The starting design was a 75-residue helical minibinder, set against a bacterial endonuclease domain-containing protein.

Target sequence: MSQENFDNLFYGASSVIRQFAKDIRTRMTPSEKILWSELRNKKLDGLKFRRQHPIEYYIADFYCHEKKLVIEIDGEIHLYQKQYDIGRTAELERFGIQVIRFKNEDVLFRVSSVLSQISDCCSRINIEV

Starting binder sequence: GREEKAYILEKAVIYGFLALLKMAARKNMTEEEAEKELDKIIEQFKKKYPGFKDMFEKMKKKMKKYIKEFIKELQ

The predicted pose of the binder on its target:
Amino acid sequence: MSQENFDNLFYGASSVIRQFAKDIRTRMTPSEKILWSELRNKKLDGLKFRRQHPIEYYIADFYCHEKKLVIEIDGEIHLYQKQYDIGRTAELERFGIQVIRFKNEDVLFRVSSVLSQISDCCSRINIEV
Amino acid sequence: GREEKAYILEKAVIYGFLALLKMAARKNMTEEEAEKELDKIIEQFKKKYPGFKDMFEKMKKKMKKYIKEFIKELQ
């Protein structure tokens, strides 16, 4: 991967944030485990998803670079998630990234519906639009 | 359970930490300034969730190492 391609994958995220993302990838919530088991190894529509993927100053729960799609699982995260999230979606959208969010319970108990929604979203994303 | 709550709290601390790194970059904070802000964040978690204070202290120690390298990289 060229240096320019590598920088586009991480949207200028510093080497420190990229290393931090690697270090936190060793743990998953139960919902993250369930969804990752369905996304890894290109299982969903042949698309490559990445876990805990750095984008500038943010770390996305799941990211597909081909579709520029971030998937977030909403957990019970308190005051600091609110500050972290201020303007986050707008900044990700400035990079051309679409963000979709699922409730923790939907992933735990209705993962097939979650996967269908992800697949539908990906089918609507194309480079000409 | 306790393990699930620990994961949720760990993720919340991580999000607060990333917000701190973003602020540090945009305001050209020094290492000392960034560490003071991290201390404030961690103390808030320790006060609200005292049953997890050892976890928060371990996270703080590791995060200070990242702050040092992050500030160095900005220069």

All structures and binding outcomes described here were computed from models of the complex, and none was measured.

Helix 1 of the binder supplied most of the interface. Its I14, F17, L18 and L21 covered a hydrophobic patch formed by target I17, F20, I24 and I59, while binder Y15 lay against target I77, Q81 and Y84. Salt bridges joined binder E10 to target R27, binder K11 to target E32 and D61, and binder R26 to target E91. From helix 3, binder Y66, F70 and E73 reached the target stretch between S14 and D23. This design was the first lead, and each mutant was made from whichever binder led at the time.

When E4L/L18W was introduced, predicted binding was greatly weakened. Binder L18 had nestled among target F20, I59 and Y84, but tryptophan kept only I59, and binder K11 lost its contact with target I77. The new L4 reached target P30, and binder Q44 and F45 met target L79. The indole may have been too bulky for the patch, although this pair alone could not assign the blame.

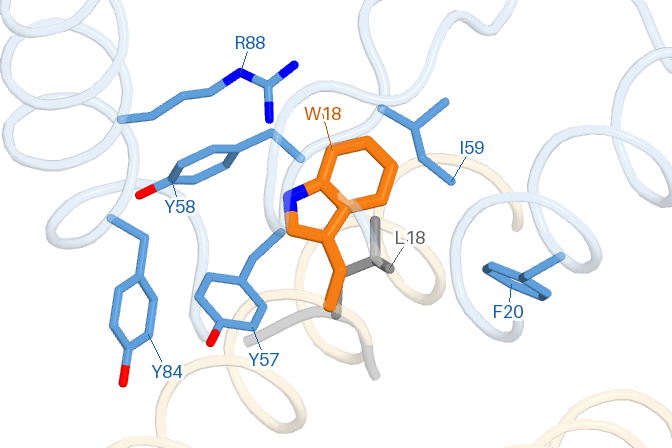
Binder L18W near target F20, I59 and Y84, with the old side chain in gray, the new one in orange and target residues in blue. Here and below, any dashes link polar atoms that lie close in one sampled model; some don't hold up in repeat predictions, and the text doesn't count them.

I'd call I8V neutral for predicted binding. Binder I8 had rested on target E76, and valine touched both E76 and I77. The shorter branched side chain apparently served about as well, and the starting design remained the lead.

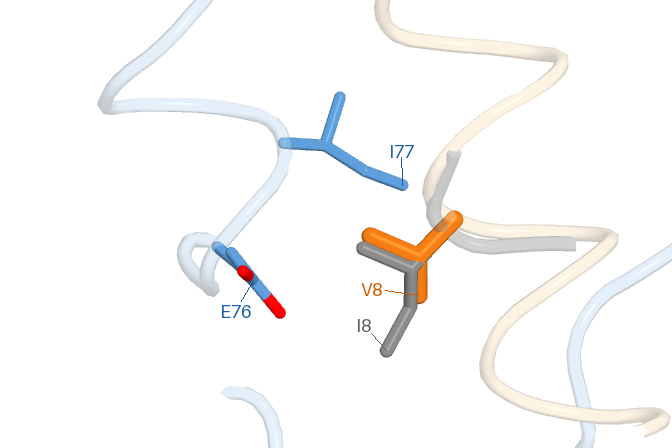
Binder I8V beside target E76 and I77.

Mutant Y15R was predicted to be affinity-enhancing. Tyrosine had lain against target I77, Q81 and Y84, whereas arginine formed salt bridges with target E72 and D85. It also came up against target R88, a like charge, but pairing with the acids seems to have outweighed that cost. Elsewhere, binder E4 gained a hydrogen bond to target N104, binder Y7 met target P30, and binder K11 traded its contact with target I77 for a hydrogen bond to the backbone of target I73. Y15R was carried forward as the current lead.

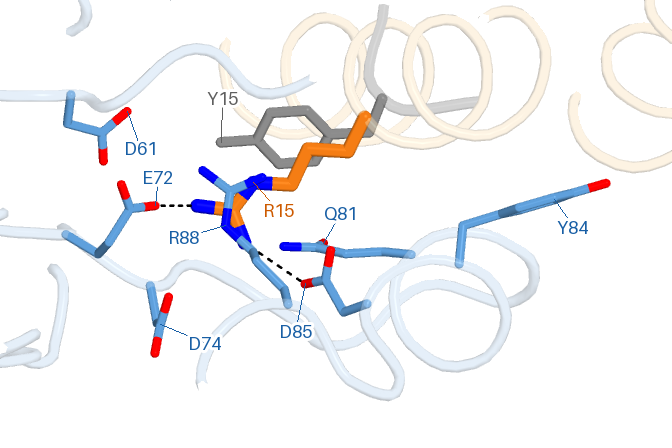
Binder Y15R among target D61, E72, Y84, D85 and R88.

Relative to the current lead, Q44D seemed to leave modelled complex formation unaffected. Binder Q44, on helix 2, had leaned on target Y80, while the shorter aspartate found no lasting partner. Binder L21 meanwhile settled against target I17. The glutamine contact appeared dispensable, but the mutation offered no advantage and was not kept.

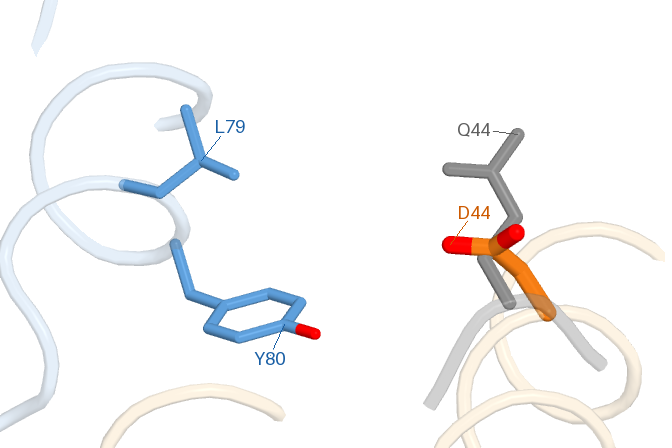
Binder Q44D near target L79 and Y80.

For mutant I14Q, the computed classification was affinity-neutral. Glutamine lay against target F20 and I24 just as isoleucine had, perhaps using its methylene groups in place of the branched hydrocarbon. This helix 1 position evidently tolerated a polar side chain, and the lead stayed as it was.

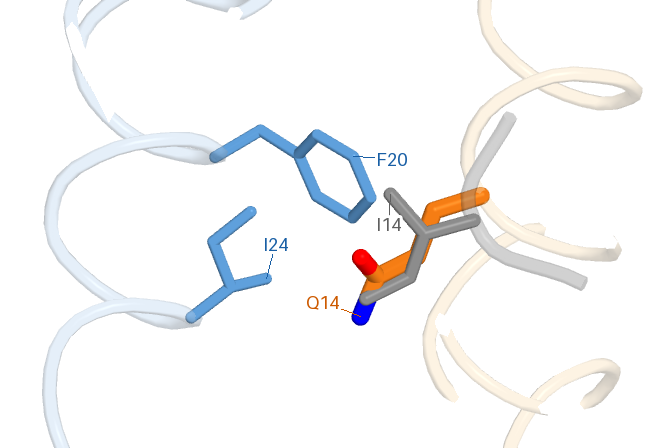
Binder I14Q with target F20 and I24.

Once M63L was made, binding was expected to stay level with the current lead. On helix 3, methionine had only grazed target F20, and leucine made fuller contact. Binder L21 also met target I17, but binder Y7 left target P30 and binder R26 lost a salt bridge to target E56. The mutant was not adopted.

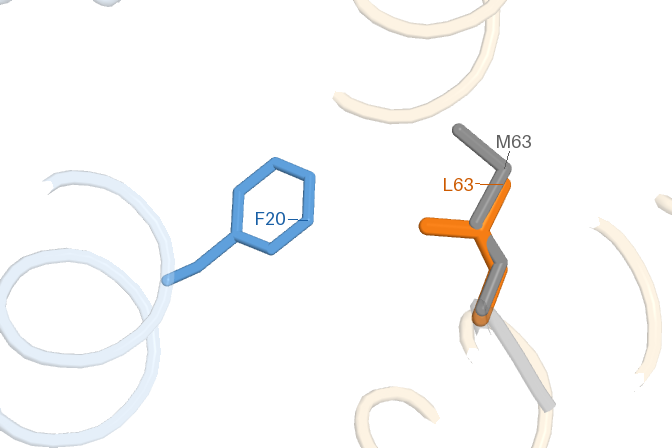
Binder M63L beside target F20.

When R15Y/F45Y was introduced into the current lead, predicted binding was weakened. Restoring tyrosine at binder position 15 exchanged the salt bridges to target E72 and D85 for a contact with target I77. On helix 2, binder F45 had rested on target Y80, whereas Y45 hydrogen-bonded to target Q81. New contacts from binder I8 and L9 did not compensate. Given the earlier Y15R result, losing the arginine was the likely cause, though F45Y may have contributed.

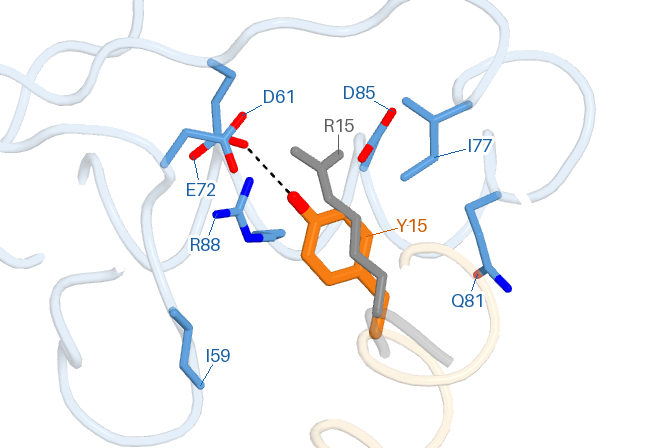
Binder R15Y among target E72, I77, Q81 and D85.

I'd call A25V/R26K a loser for predicted binding. Binder R26, toward the end of helix 1, had paired with target E56 and E91, and lysine held neither despite carrying the same charge. Valine at binder position 25 sat on target Y57, as alanine had. Either the lost salt bridges or the β-branched valine, which suits a helix less well than alanine, could have mattered. The pair was set aside.

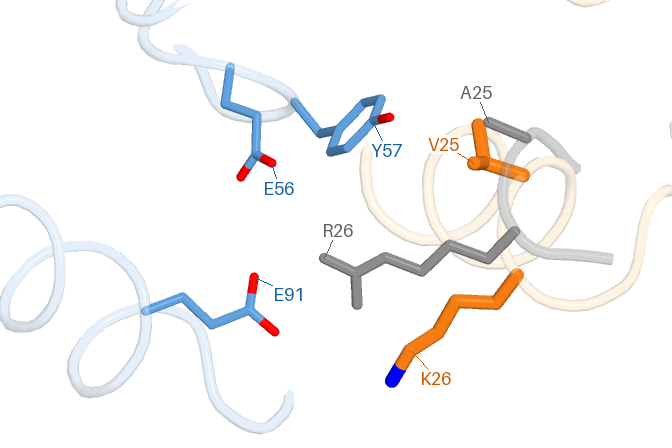
Binder A25V/R26K near target E56, Y57 and E91.

Mutant L18Y/I41L was predicted to be strongly affinity-lowering. Tyrosine kept the leucine's contacts with target F20 and I59, added target I17, and hydrogen-bonded to the backbone of target I17 and A21. On helix 2, however, L41 lost the isoleucine's contact with target Y80. Binder E4, R15 and R26 also lost their links to target N104, D85 and E56, respectively. Accommodating the ring may have shifted helix 1, so that local gains came with losses along its length.

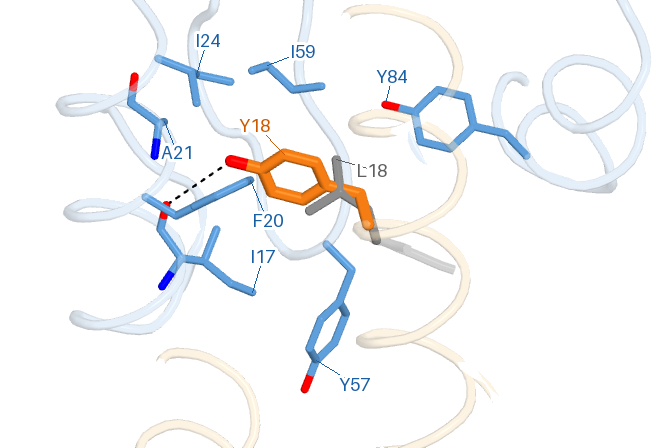
Binder L18Y among target I17, F20, A21 and I59.

Relative to the current lead, E4K/F17E seemed to disfavor complex formation in the models. Lysine at binder position 4 touched target P30 in place of the hydrogen bond to target N104. Glutamate at binder position 17 still met target F20, but put a carboxylate where two aromatic rings had been together. Binder K62 gained a salt bridge to target D23, while binder R15 lost its bridge to target D85. Charge against the hydrophobic patch was a plausible cost, although neither mutation was tested alone.

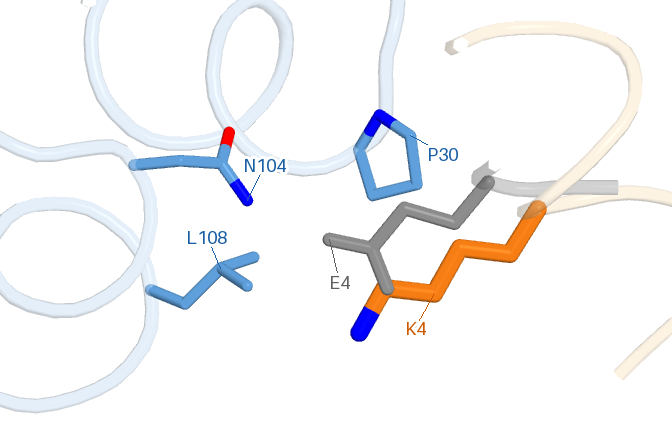
Binder E4K near target P30, N104 and L108.

Mutant E4L received a computed classification of affinity-neutral and was not kept. Leucine likewise exchanged the hydrogen bond to target N104 for contact with target P30, and binder R26 lost its bridge to target E56. The hydrogen bond therefore looked expendable. This also pointed toward L18W as the trouble in E4L/L18W, although that pair had been made in the starting design.

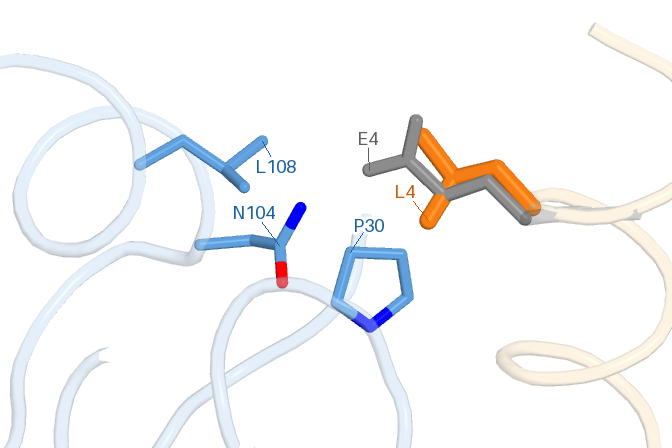
Binder E4L near target P30, N104 and L108.

With K22F/R26T in place, binding was expected to decrease relative to the current lead. Binder K22 had lain along target Y57, hydrogen-bonded to target Y58 and paired with target E91. Phenylalanine touched the same residues but could form neither polar link. Threonine at binder position 26 lost the bridges to target E56 and E91, and binder R15 lost target D85. Removing both positive charges probably left this acidic part of the target poorly matched.

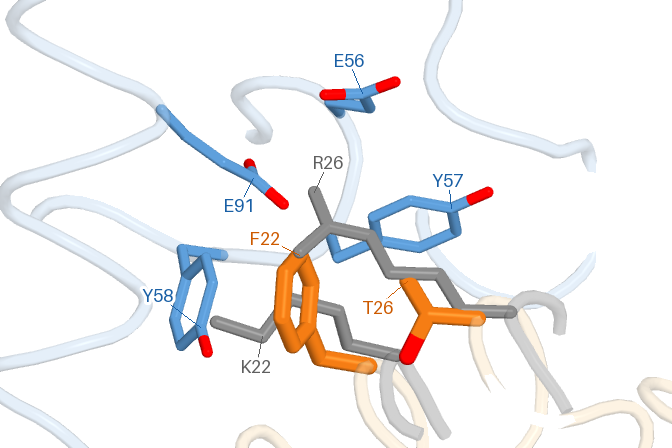
Binder K22F/R26T with target E56, Y57, Y58 and E91.

When L21F/E73L was introduced, modelled binding became weaker. Binder L21 had only brushed target I17, and phenylalanine spread across target V16, I17 and F20. On helix 3, however, binder E73 had hydrogen-bonded to target S14 and S15, including the S15 backbone, and leucine scarcely reached them. Binder E4 and Y7 also lost contacts. The added hydrophobic contact may not have repaid the missing hydrogen bonds, but the two effects were not separated.

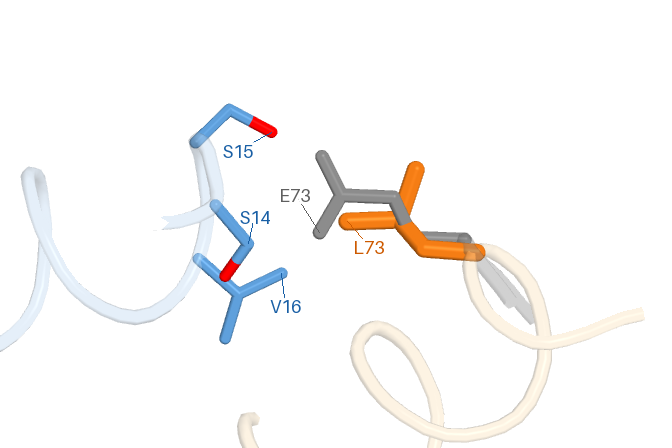
Binder E73L beside target S14, S15 and V16.

I'd call L18F a loser for predicted binding, and by a wide margin. Phenylalanine retained target F20 and I59 and added I17, while binder Y7 lost target P30 and binder R26 lost target E56. Those same losses had been tolerated in M63L, so the contacts did not explain the drop. Still, every mutant with an aromatic residue at position 18 fared far worse, and this single mutation suggested that the site needed the size and shape of leucine.

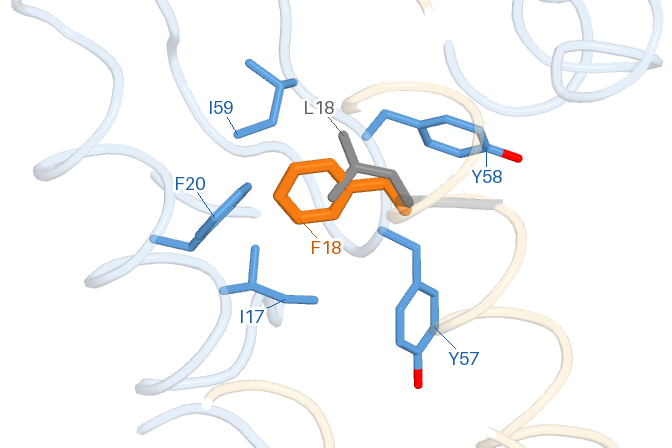
Binder L18F among target I17, F20, Y57 and I59.

Mutant R26K was predicted to be affinity-preserving. Lysine again gave up the salt bridges to target E56 and E91, and binder Y7 slipped from target P30. Salt bridges at the edge of an interface often contribute little because water competes for the charges, which may have applied here. The decline with A25V/R26K thus seemed to come from the valine, alone or in combination. The lead retained R26.

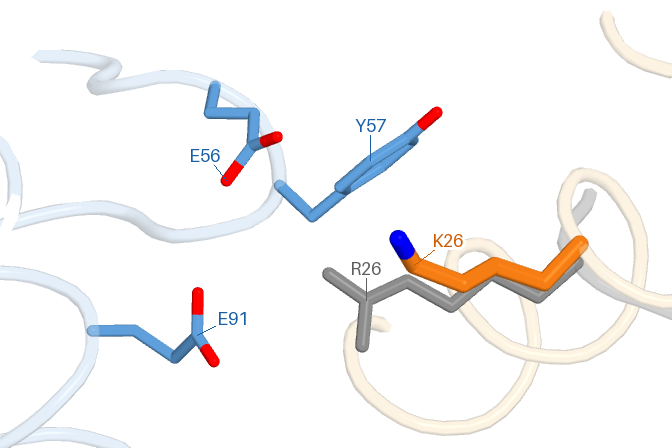
Binder R26K near target E56, Y57 and E91.

Relative to the current lead, I14N/M63L seemed to favor modelled complex formation. Asparagine at binder position 14 kept target F20 but let go of I24, while L63 closed in on the F20 ring that methionine had only skimmed. Binder R15 and L18 gained contact with target Y84, and binder A19 with target Q83. In exchange, binder E4, Y7 and R15 lost their links to target N104, P30 and D85, respectively. Because M63L alone had been neutral, the gain appeared to need I14N, by itself or with the leucine, perhaps through a reseating of helix 1. Both mutations joined Y15R in the current lead.

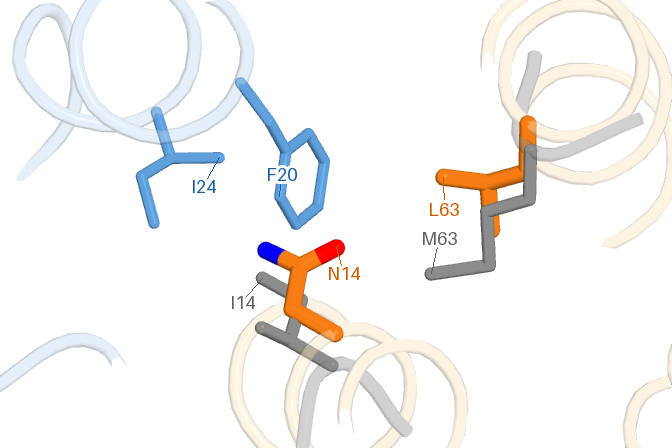
Binder I14N/M63L with target F20 and I24.

For mutant L21E, the computed classification was affinity-reducing. Both side chains made only glancing contact with target I17, and binder R15 and E69 even gained contacts with target Q81 and V16, respectively. The contacts therefore offered no clear explanation. One possibility was the cost of stripping water from a carboxylate beside the hydrophobic patch.

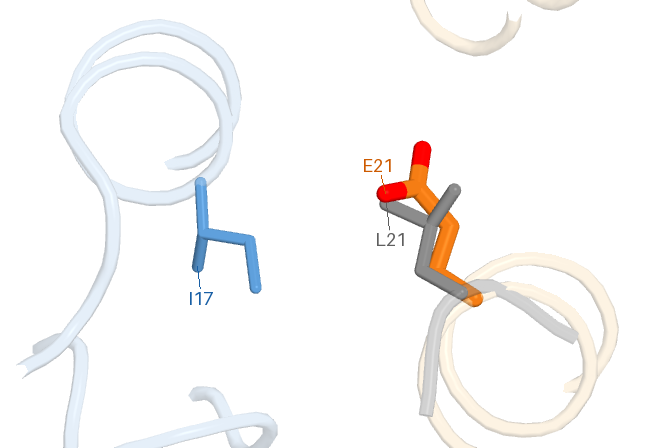
Binder L21E beside target I17.

Once I8E/A19P was made, binding was expected to remain about level with the current lead. Binder position 8 moved from target I77 to T29 and hydrogen-bonded to target N104, while binder position 19 moved from target Q83 to Y84. Binder R15 gained links to target D74 and Q81, but binder L18, K62 and Y66 lost contacts. Proline usually strains a helix, so gains and costs may have cancelled. Neither mutation was kept.

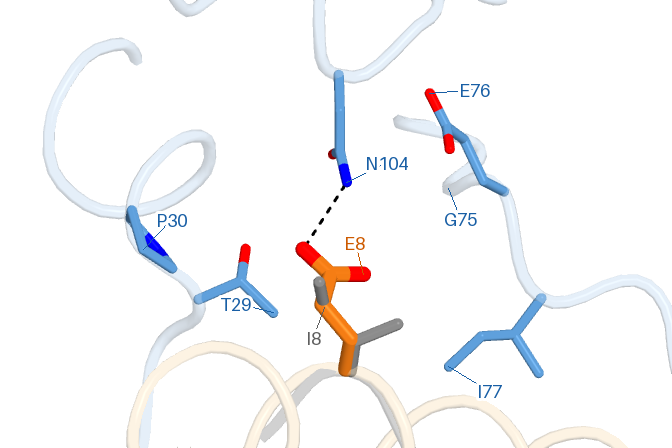
Binder I8E near target T29, I77 and N104.

When R15M was introduced into the current lead, predicted binding was weakened. In this lead, binder R15 had paired with target D61 and E72 and rested on target Y84. Methionine, long but uncharged, only skimmed its target neighbours, and binder L18 lost Y84 amid other shifts in contact. Together with the tyrosine comparisons, this suggested that the position needed a positive charge able to reach the target's acids.

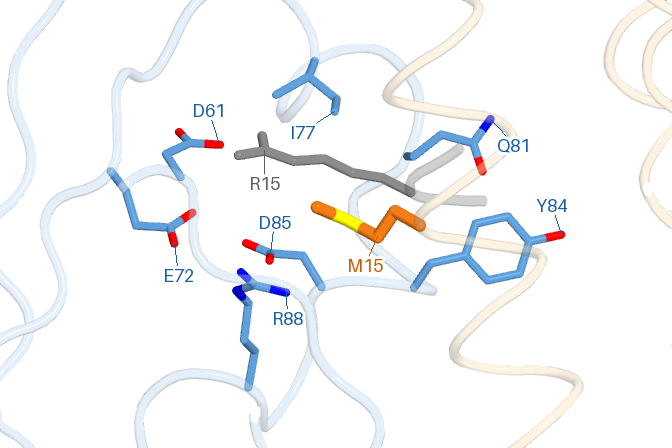
Binder R15M among target D61, E72, Y84 and D85.

The best design overall was I14N/Y15R/M63L, which was predicted to bind far better than the starting design and had a confidently modelled interface.

Final binder sequence: GREEKAYILEKAVNRGFLALLKMAARKNMTEEEAEKELDKIIEQFKKKYPGFKDMFEKMKKKLKKYIKEFIKELQ

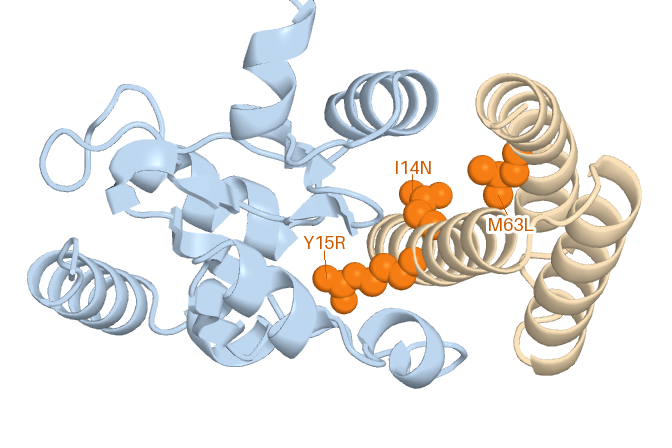
The whole final complex, with the target in pale blue, the binder in pale orange and the side chains changed by I14N/Y15R/M63L as orange spheres.

Taken together, the predictions favored a binder whose first helix matched both a hydrophobic patch and an acidic cluster. At binder position 18 they favored leucine against target F20, I59 and Y84, and aromatic replacements were the clearest thing to avoid. At binder position 15 they favored arginine over tyrosine or methionine, reaching target E72 and a nearby aspartate. Around target F20, the preferred binder combined the small polar N14 with L63 and kept F17 and L21 hydrophobic. Glutamate was disfavored at position 21, and possibly at 17.

On the less certain evidence of paired mutations, the predictions also favored keeping binder K22 for target Y58 and E91, a small alanine at binder position 25 against target Y57, and binder E73 as a hydrogen-bond partner for target S14 and S15. Binder positions 4, 8, 26 and 44 each tolerated a substitution with little predicted change and appeared to offer the most freedom.